Student: The target is a thioredoxin-dependent peroxiredoxin from an unclassified Methanocella.

Target sequence: MYRMGSRPQVGEKAPGFILRDCLGEDIGLSEYKGKRNVILAFYRGQSDKYSMEWLSQLRDDYIAFRGMDTEVLAVGPDNIENTLNIGGRYDIPFKLLCDPGLEVVRQYGVYDDIMDNAMTSAFLIDMEGIIRYMYVGKVPQDVPSNVELIKHLRDVISE

Starting nanobody: EVQLQASGGGFVQPGGSLRLSCAASGSLRGYFYMGWFRQAPGKEREFVSAISLDGPGRSYYADSVKGRFTISRDNSKNTVYLQMNSLRAEDTATYYCAPARFPGSTKGSDYWGQGTQVTVSS

Predicted structure:
């Protein structure tokens, strides 16, 4: 039985983490404080076609996200080598972070113990490190649209 | 479209140094990185280094060149450099610069230009 003791909620501080990206560099969530908003996307890995479609969807509007001072951090369960293959195959310009132990997935309360993988999910985190929007999919293809992400980003920026 | 001009190659002994330059003109829309790639005769083109085109820029290196090569950009953002130290015979290749959508890609981009020859031999 999965027990979610602490899924962070909208208005709360996003839990901090440091993960290795697919090129071997450590990326910490705190490095974006005061610099960029973050779309933190948990995906299910290279063998899940809905995850690959979702990363491609995010890629297709990455220019728009960057124009809104927003970075995308996509967290998946693959090792560094397989995550590097994702980046090359799908031309992913944003950060692909490796969570093969599913530790950050659990920290964010989006671990599905039946599937032993992430619930496909997105967190919009502002420059102060506060969660402003959260989407947790019920099935792997259940992802937020880019229009919805941009709408919530506009709300963050207009404050 | 984008035009890229790599320069600074030459002949050098093992252990020596060279500094390559890449001047870019035109629009880089849709590309977030500038990369260095190399191709030795009879080999596939391979990734060497990349630098992010925004902010202070994050740098990336192939394992074979880490600690020996340093990529940088000038303030004008029109030129990237590759400082190559402790050169080895296996670094002999034609070096190309190209914009990239993903920094680890061996494909780079749609442009390659003529490149600049680096030859490391005693």
């Amino acid at each position: 039985m999965y027990r979610m003791g602490s899924r962070p909620q909208v208005g709360e501080k996003a839990p901090g983490f440091i993960l290795r990206d697919c090129l071997g560099e450590d990326i910490g969530l705190s490095e974006y404080k005061g610099k960029r908003n973050v779309i933190l996307a948990f995906y299910r890995g290279q063998s899940d076609k809905y995850s690959m479609e979702w990363l491609s969807q995010l890629r297709d509007d990455y220019i728009a996200f960057r124009g809104m001072d927003t970075e995308v951090l996509a967290v998946g369960p693959d090792n560094i080598e397989n995550t590097l293959n994702i980046g090359g195959r799908y031309d992913i310009p944003f950060k692909l972070l490796c969570d093969p132990g599913l530790e950050v997935v659990r920290q964010y309360g989006v671990y599905d113990d039946i599937m032993d993988n992430a619930m496909t999910s997105a967190f919009l985190i502002d420059m102060e490190g506060i969660i402003r929007y959260m989407y947790v999919g019920k099935v792997p293809q259940d992802v937020p649209s880019n229009v919805e992400l941009i709408k919530h980003l506009r709300d963050v920026i207009s404050e | 479209e984008v035009q890229l001009q790599a320069s600074g190659g030459g002949f050098v002994q093992p252990g020596g140094s060279l500094r390559l330059s890449c001047a870019a003109s035109g629009s880089l829309r849709g590309y977030f990185y500038m990369g260095w790639f190399r191709q030795a005769p009879g080999k596939e083109r391979e990734f060497v280094s990349a630098i992010s085109l925004d902010g202070p820029g994050r740098s990336y290196y192939a394992d074979s060149v880490k600690g020996r090569f340093t990529i940088s950009r000038d303030n004008s953002k029109n030129t990237v450099y590759l400082q190559m130290n402790s050169l080895r015979a296996e670094d002999t290749a034609t070096y190309y610069c190209a914009p990239a959508r993903f920094p680890g890609s061996t494909k780079g981009s749609d442009y390659w230009g003529q490149g600049t020859q680096v030859t490391v031999s005693s």

Tutor: Every structure and outcome here comes from computation, not experimental measurement.

Student: Numbering sequentially along each chain, what does Leu53Phe/Gly55Ile/Pro56Phe/Ala100Arg do to the binder? Of the old residues, only Gly55 reaches the target, grazing its Arg36.

Tutor: The modelled interface improves, and all four edits carry forward. In CDR2, Ile55 rests against target Lys35 and Arg36, Phe56 meets target Tyr32 and Lys35, and Phe53 brushes target Arg66. Binder Arg100 makes no lasting contact, and Asp54 loses its salt bridge to target Arg66. Added hydrophobic packing probably helps, though no edit is isolated.

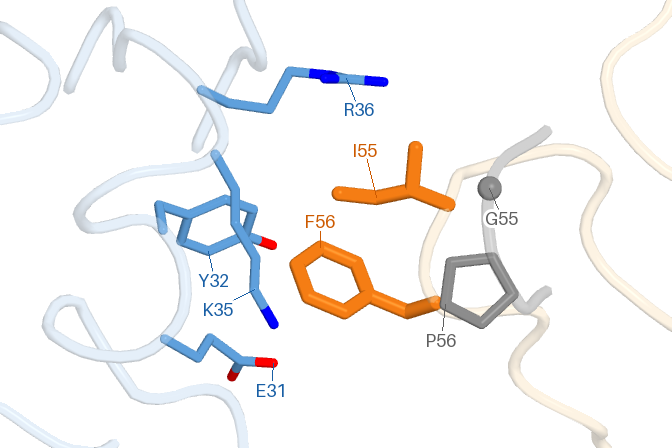
Pro56Phe/Gly55Ile near target Glu31, Tyr32, Lys35 and Arg36, with old side chains gray, new ones orange and target residues blue. Each close-up shows one of several predicted models, with close polar atoms joined by dashes; the text follows the consensus of the predictions, so the two can differ.

Student: What about Phe32Gln in CDR1? The ring lies against target Tyr62, Ile63, Arg66 and Pro93.

Tutor: It scores far below the best design so far and cannot be placed reliably. Polar glutamine is probably a poor match for that largely hydrophobic patch.

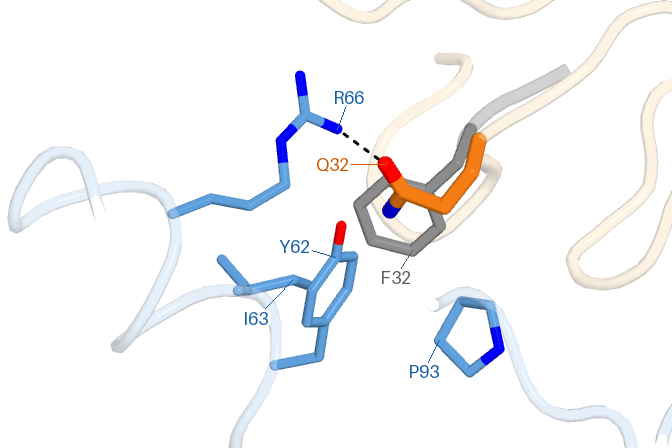
Phe32Gln with target Tyr62, Ile63, Arg66 and Pro93.

Student: And Phe53Leu/Asp54Gly/Ile55Val/Phe56Leu? Asp54 pairs with target Lys95, near Glu71, while the others touch target Tyr32, Lys35, Arg36 and, faintly, Arg66.

Tutor: This variant is predicted to bind much more weakly, and its position is uncertain. Smaller side chains and the lost charge could both contribute.

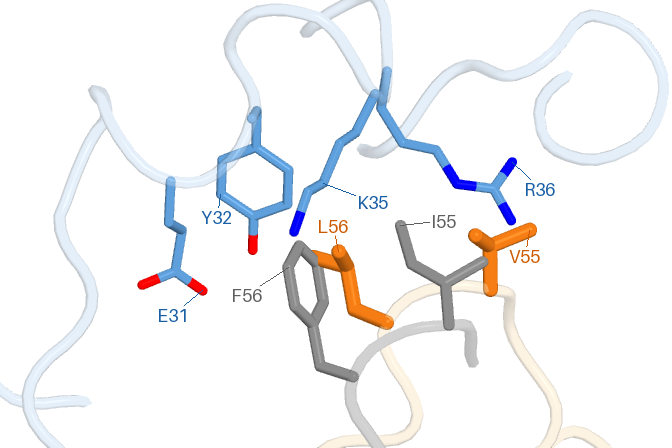
Phe56Leu/Ile55Val with target Glu31, Tyr32, Lys35 and Arg36.

Student: How does Phe53Tyr/Pro103Val fare? Phe53 skims target Arg66, and Pro103 in CDR3 sits against target Leu23.

Tutor: It underperforms in silico. Both new residues keep those contacts, so the contacts don't explain the drop.

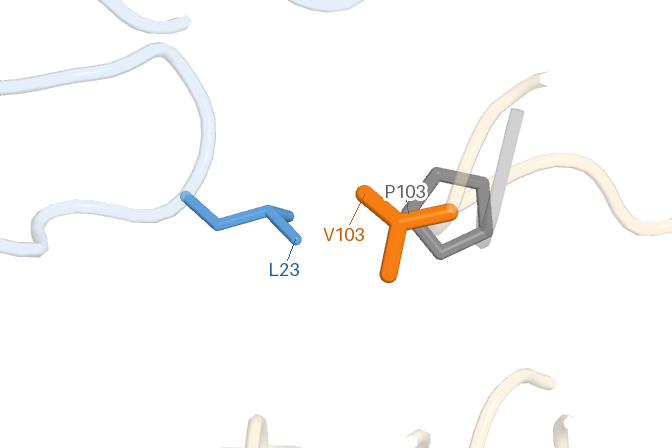
Pro103Val beside target Leu23.

Student: What of Asp54Asn alone? The aspartate forms a salt bridge with target Lys95 but lies near the like-charged Glu71.

Tutor: The modelled interface deteriorates sharply, leaving no dependable arrangement. Asparagine is similar in size but neutral, suggesting that a negative charge near target Lys95 matters.

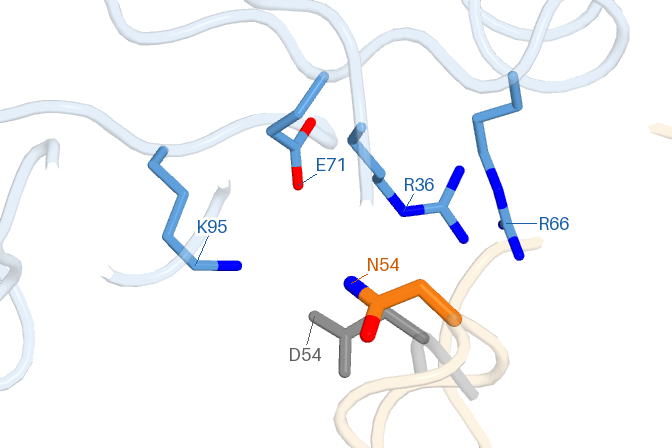
Asp54Asn with target Arg36, Arg66, Glu71 and Lys95.

Student: Take Phe53Tyr/Ile55Leu/Arg101Ser/Phe102Leu. Beyond the CDR2 contacts with target Lys35, Arg36 and Arg66, Arg101 grazes target Asp91, Ile92 and Pro93, and Phe102 nestles against target Cys22, Leu84, Gly87, Gly88 and Asp91.

Tutor: That scores far below the best design so far, with no trustworthy placement. Glycines leave a flat helix surface that may suit a ring, but any of the four edits could contribute.

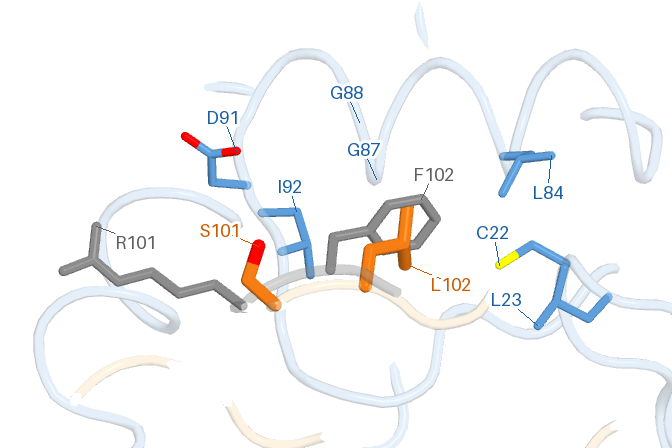
Phe102Leu/Arg101Ser with target Cys22, Leu84, Gly87, Gly88 and Asp91.

Student: And Gly30Ala/Phe32Asn/Arg58His/Phe102Met? Gly30 brushes target Ile63, Arg58 lies on target Ile27 and pairs with Glu31, and both rings occupy the patches already described.

Tutor: Predicted binding is much weaker, and the new contacts are unresolved. Removing two rings and a salt bridge plausibly loosens several anchors at once.

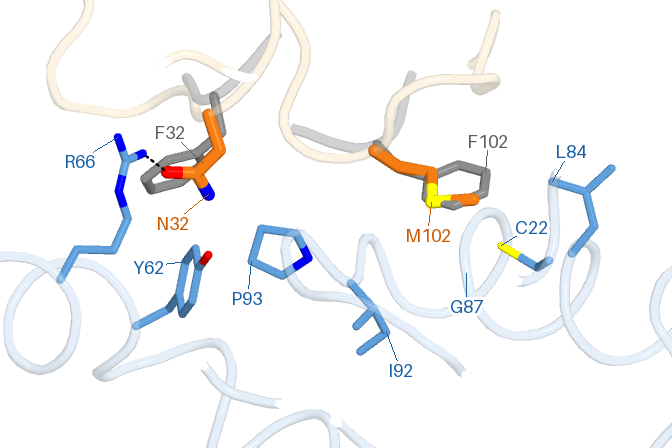
Phe102Met/Phe32Asn with target Cys22, Tyr62, Arg66, Leu84 and Pro93.

Student: What happens with Phe32Thr/Arg58Lys? Phe32 covers the patch around target Tyr62, and Arg58 meets target Ile27 and Glu31.

Tutor: It underperforms heavily in silico, without a clear docking position. Lysine keeps the charge, so the missing ring is the likelier cause, as Phe32Gln suggests, though the edits aren't separated.

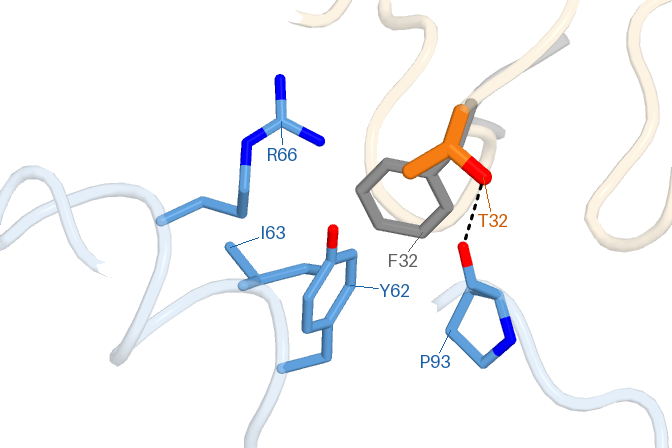
Phe32Thr with target Tyr62, Ile63, Arg66 and Pro93.

Student: Consider Phe32Ala/Phe53Met/Ile55Asp/Arg101Leu. Phe32 fills that same patch, Ile55 leans on target Lys35 and Arg36, and Phe53 and Arg101 lightly touch target Arg66 and the Asp91 loop, respectively.

Tutor: The modelled interface deteriorates greatly, and no reliable complex emerges. Aspartate might seem suited to those basic neighbours, but its effect is obscured by the other edits.

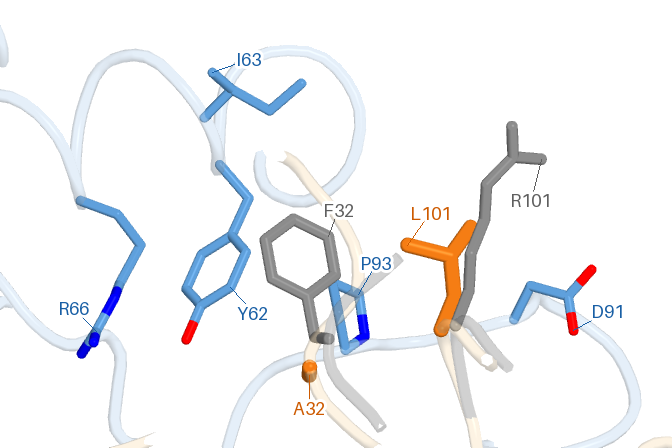
Phe32Ala/Arg101Leu with target Tyr62, Ile63, Arg66, Asp91 and Pro93.

Student: How about Gly57Ser/Ser59Arg in CDR2? Gly57 has no stable target contact, and Ser59 just reaches target Glu25.

Tutor: This variant outperforms in silico and becomes the best design so far. Ser57 still has no partner, and Arg59 only grazes target Glu25. Elsewhere, binder Phe56 gains packing against target Arg36, and framework Tyr60 hydrogen-bonds to target Asp21. The benefit may be indirect, through loop shape.

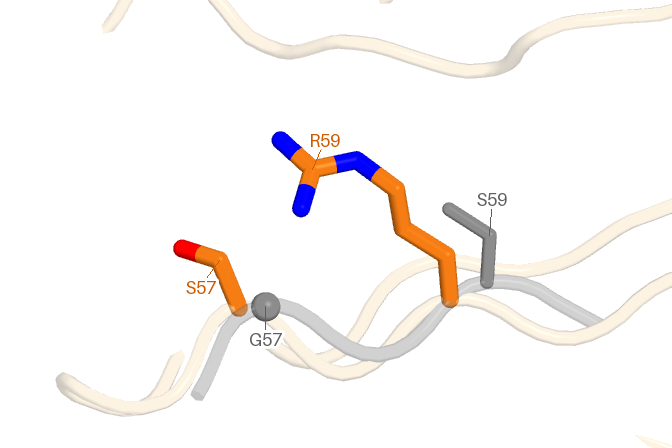
Ser59Arg/Gly57Ser, with no target residue close enough to draw.

Student: And Ser52Glu? That CDR2 serine makes no consistent contact with the target.

Tutor: It is predicted to bind more tightly, so the edit stays. Glu52 forms a salt bridge with target Lys95, apparently outweighing repulsion from Glu71. Binder Asp54 now pairs with target Arg36, the Phe53 backbone hydrogen-bonds to target Arg66, and Tyr60 settles against target Asp21.

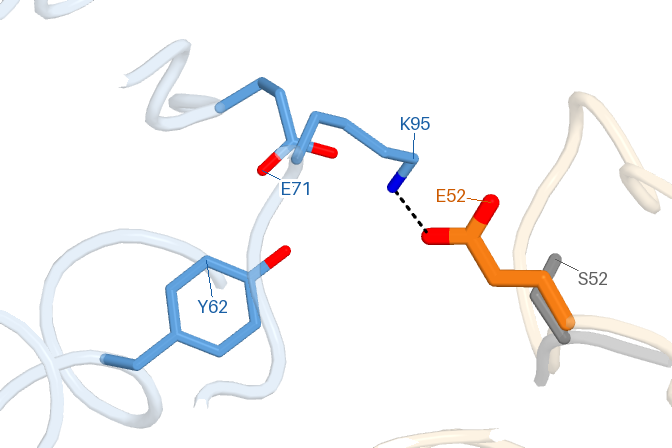
Ser52Glu with target Tyr62, Glu71 and Lys95.

Student: What does Phe53Lys/Phe56Ser/Arg101Met/Phe102Tyr do? Phe53 makes that backbone bond, Phe56 covers target Glu31, Tyr32, Lys35 and Arg36, Arg101 pairs with target Asp91, and Phe102 fills the patch around target Leu84.

Tutor: It scores far below the best design so far. Lys53 loses contact, and Ser56 merely brushes target Arg36. Met101 trades the salt bridge for packing against target Pro93, while Tyr102 retains only target Gly87, Gly88 and Ile92. These losses probably add up, despite a new hydrogen bond from binder Arg58 to the backbone of target Asp26.

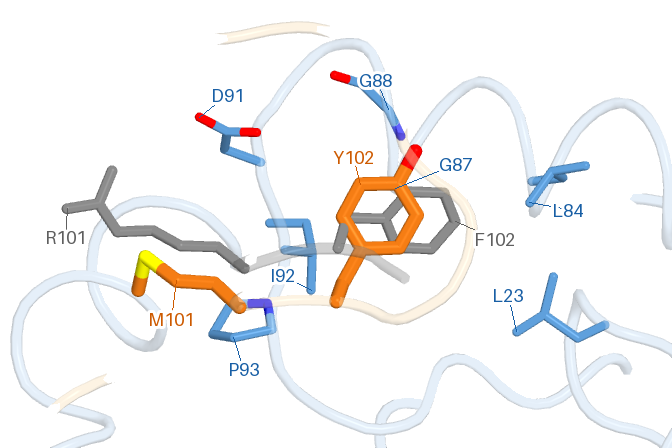
Phe102Tyr/Arg101Met with target Leu84, Gly87, Gly88, Asp91, Ile92 and Pro93.

Student: What about Asp54Ser? The aspartate now pairs with target Arg36, still close to Glu71.

Tutor: It scores about level and is not kept. Ser54 grazes target Arg66, and binder Arg101 loses its salt bridge to target Asp91. Unlike in the Asp54Asn variant, binder Glu52 is available to pair with target Lys95, which may make this charge dispensable.

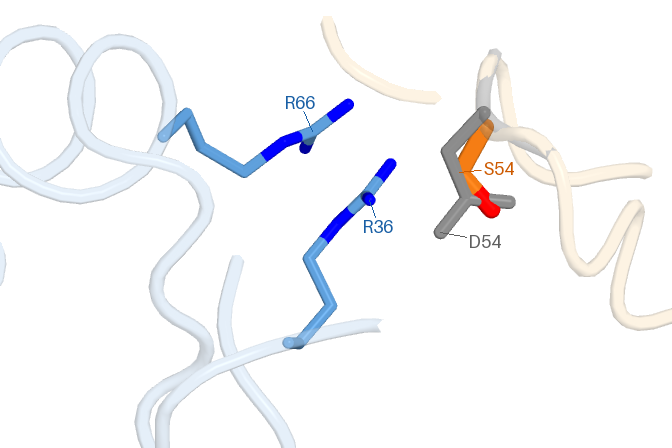
Asp54Ser with target Arg36 and Arg66.

Student: And Pro103Gln, where proline rests on target Leu23?

Tutor: The modelled interface deteriorates. Gln103 still meets target Leu23, joined by binder Phe47, but binder Tyr33, Tyr60 and Phe102 lose packing against target Pro93, Asp21 and Asp91, respectively. Proline's rigidity may shape CDR3, which would also fit the valine variant.

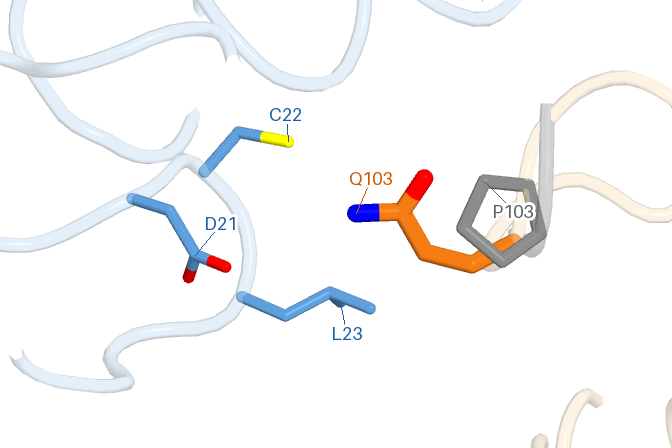
Pro103Gln with target Asp21, Cys22 and Leu23.

Student: How does Phe32Pro/Tyr33Pro do? Phe32 covers the target's Tyr62 patch, while Tyr33 lies on target Pro93 and hydrogen-bonds to its backbone and to Lys95.

Tutor: It is predicted to bind far more weakly, with no credible placement. The prolines remove both aromatic rings and may distort CDR1.

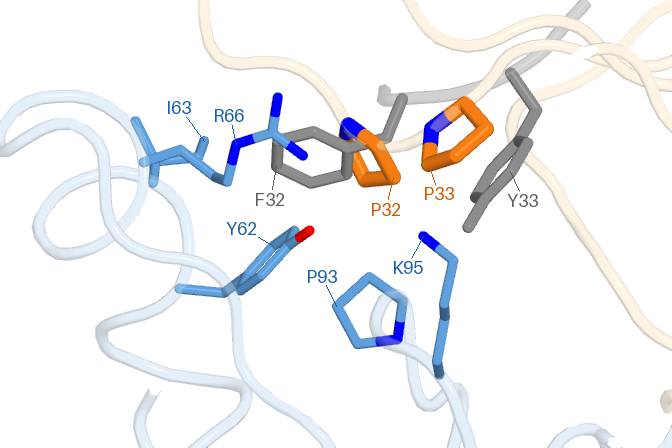
Phe32Pro/Tyr33Pro with target Tyr62, Ile63, Arg66, Pro93 and Lys95.

Student: And Arg29Leu/Phe53Leu/Ser105Gly/Lys107Ser? Arg29 leans on target Ile63, Phe53 bonds to target Arg66, Ser105 has no steady partner, and Lys107 skims target Gly88 and Arg89.

Tutor: Predicted binding is essentially unchanged, so the edits are not adopted. Leu53 keeps the backbone bond, which needs no ring. Leu29 loses contact and binder Ile55 leaves target Lys35, while binder Ser107 and Arg58 hydrogen-bond to the target backbone at Gly88 and Asp26, respectively. Gains and losses may cancel.

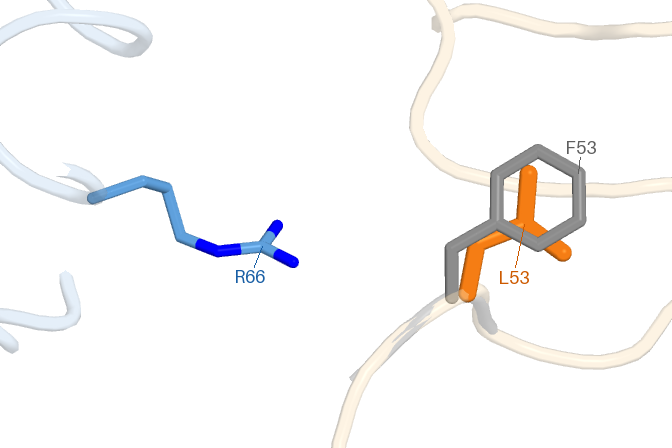
Phe53Leu beside target Arg66.

Student: Which design is best overall?

Tutor: The one carrying Ser52Glu/Leu53Phe/Gly55Ile/Pro56Phe/Gly57Ser/Ser59Arg/Ala100Arg. It scores far above the start, with a confidently predicted interface.

Its sequence: EVQLQASGGGFVQPGGSLRLSCAASGSLRGYFYMGWFRQAPGKEREFVSAIEFDIFSRRYYADSVKGRFTISRDNSKNTVYLQMNSLRAEDTATYYCAPRRFPGSTKGSDYWGQGTQVTVSS

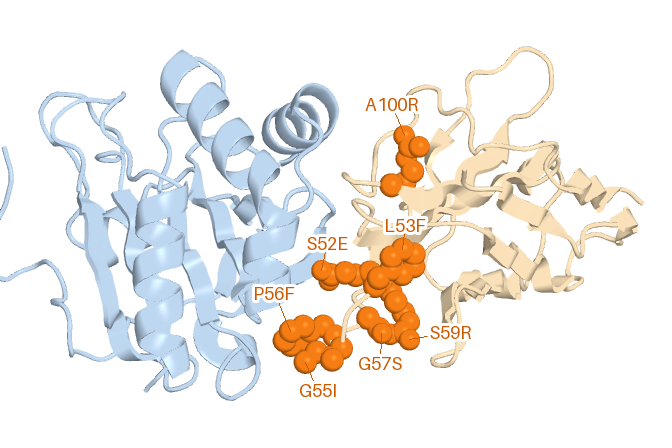
The whole final complex, with the target pale blue, the binder pale orange and side chains that differ from the start as orange spheres.

Student: So what does this target want from a binder?

Tutor: The predictions favor aromatic anchors, most clearly Phe32 against target Tyr62, Ile63 and Pro93. Combined edits also point to Phe102 on the target's Gly87 and Gly88 surface, Tyr33 at target Pro93, and bulky hydrophobic residues at binder positions 55 and 56 along target Lys35 and Arg36.

They also favor an acidic partner for target Lys95, supplied by Glu52, and proline at binder position 103. Binder Arg58 and Arg101 complement target Glu31 and Asp91, though neither is edited alone. Binder position 53 tolerates leucine, and 54 tolerates serine with Glu52 present. Avoid small or polar replacements for the anchoring rings, prolines at binder positions 32 and 33, and leaving target Lys95 without a negative charge nearby.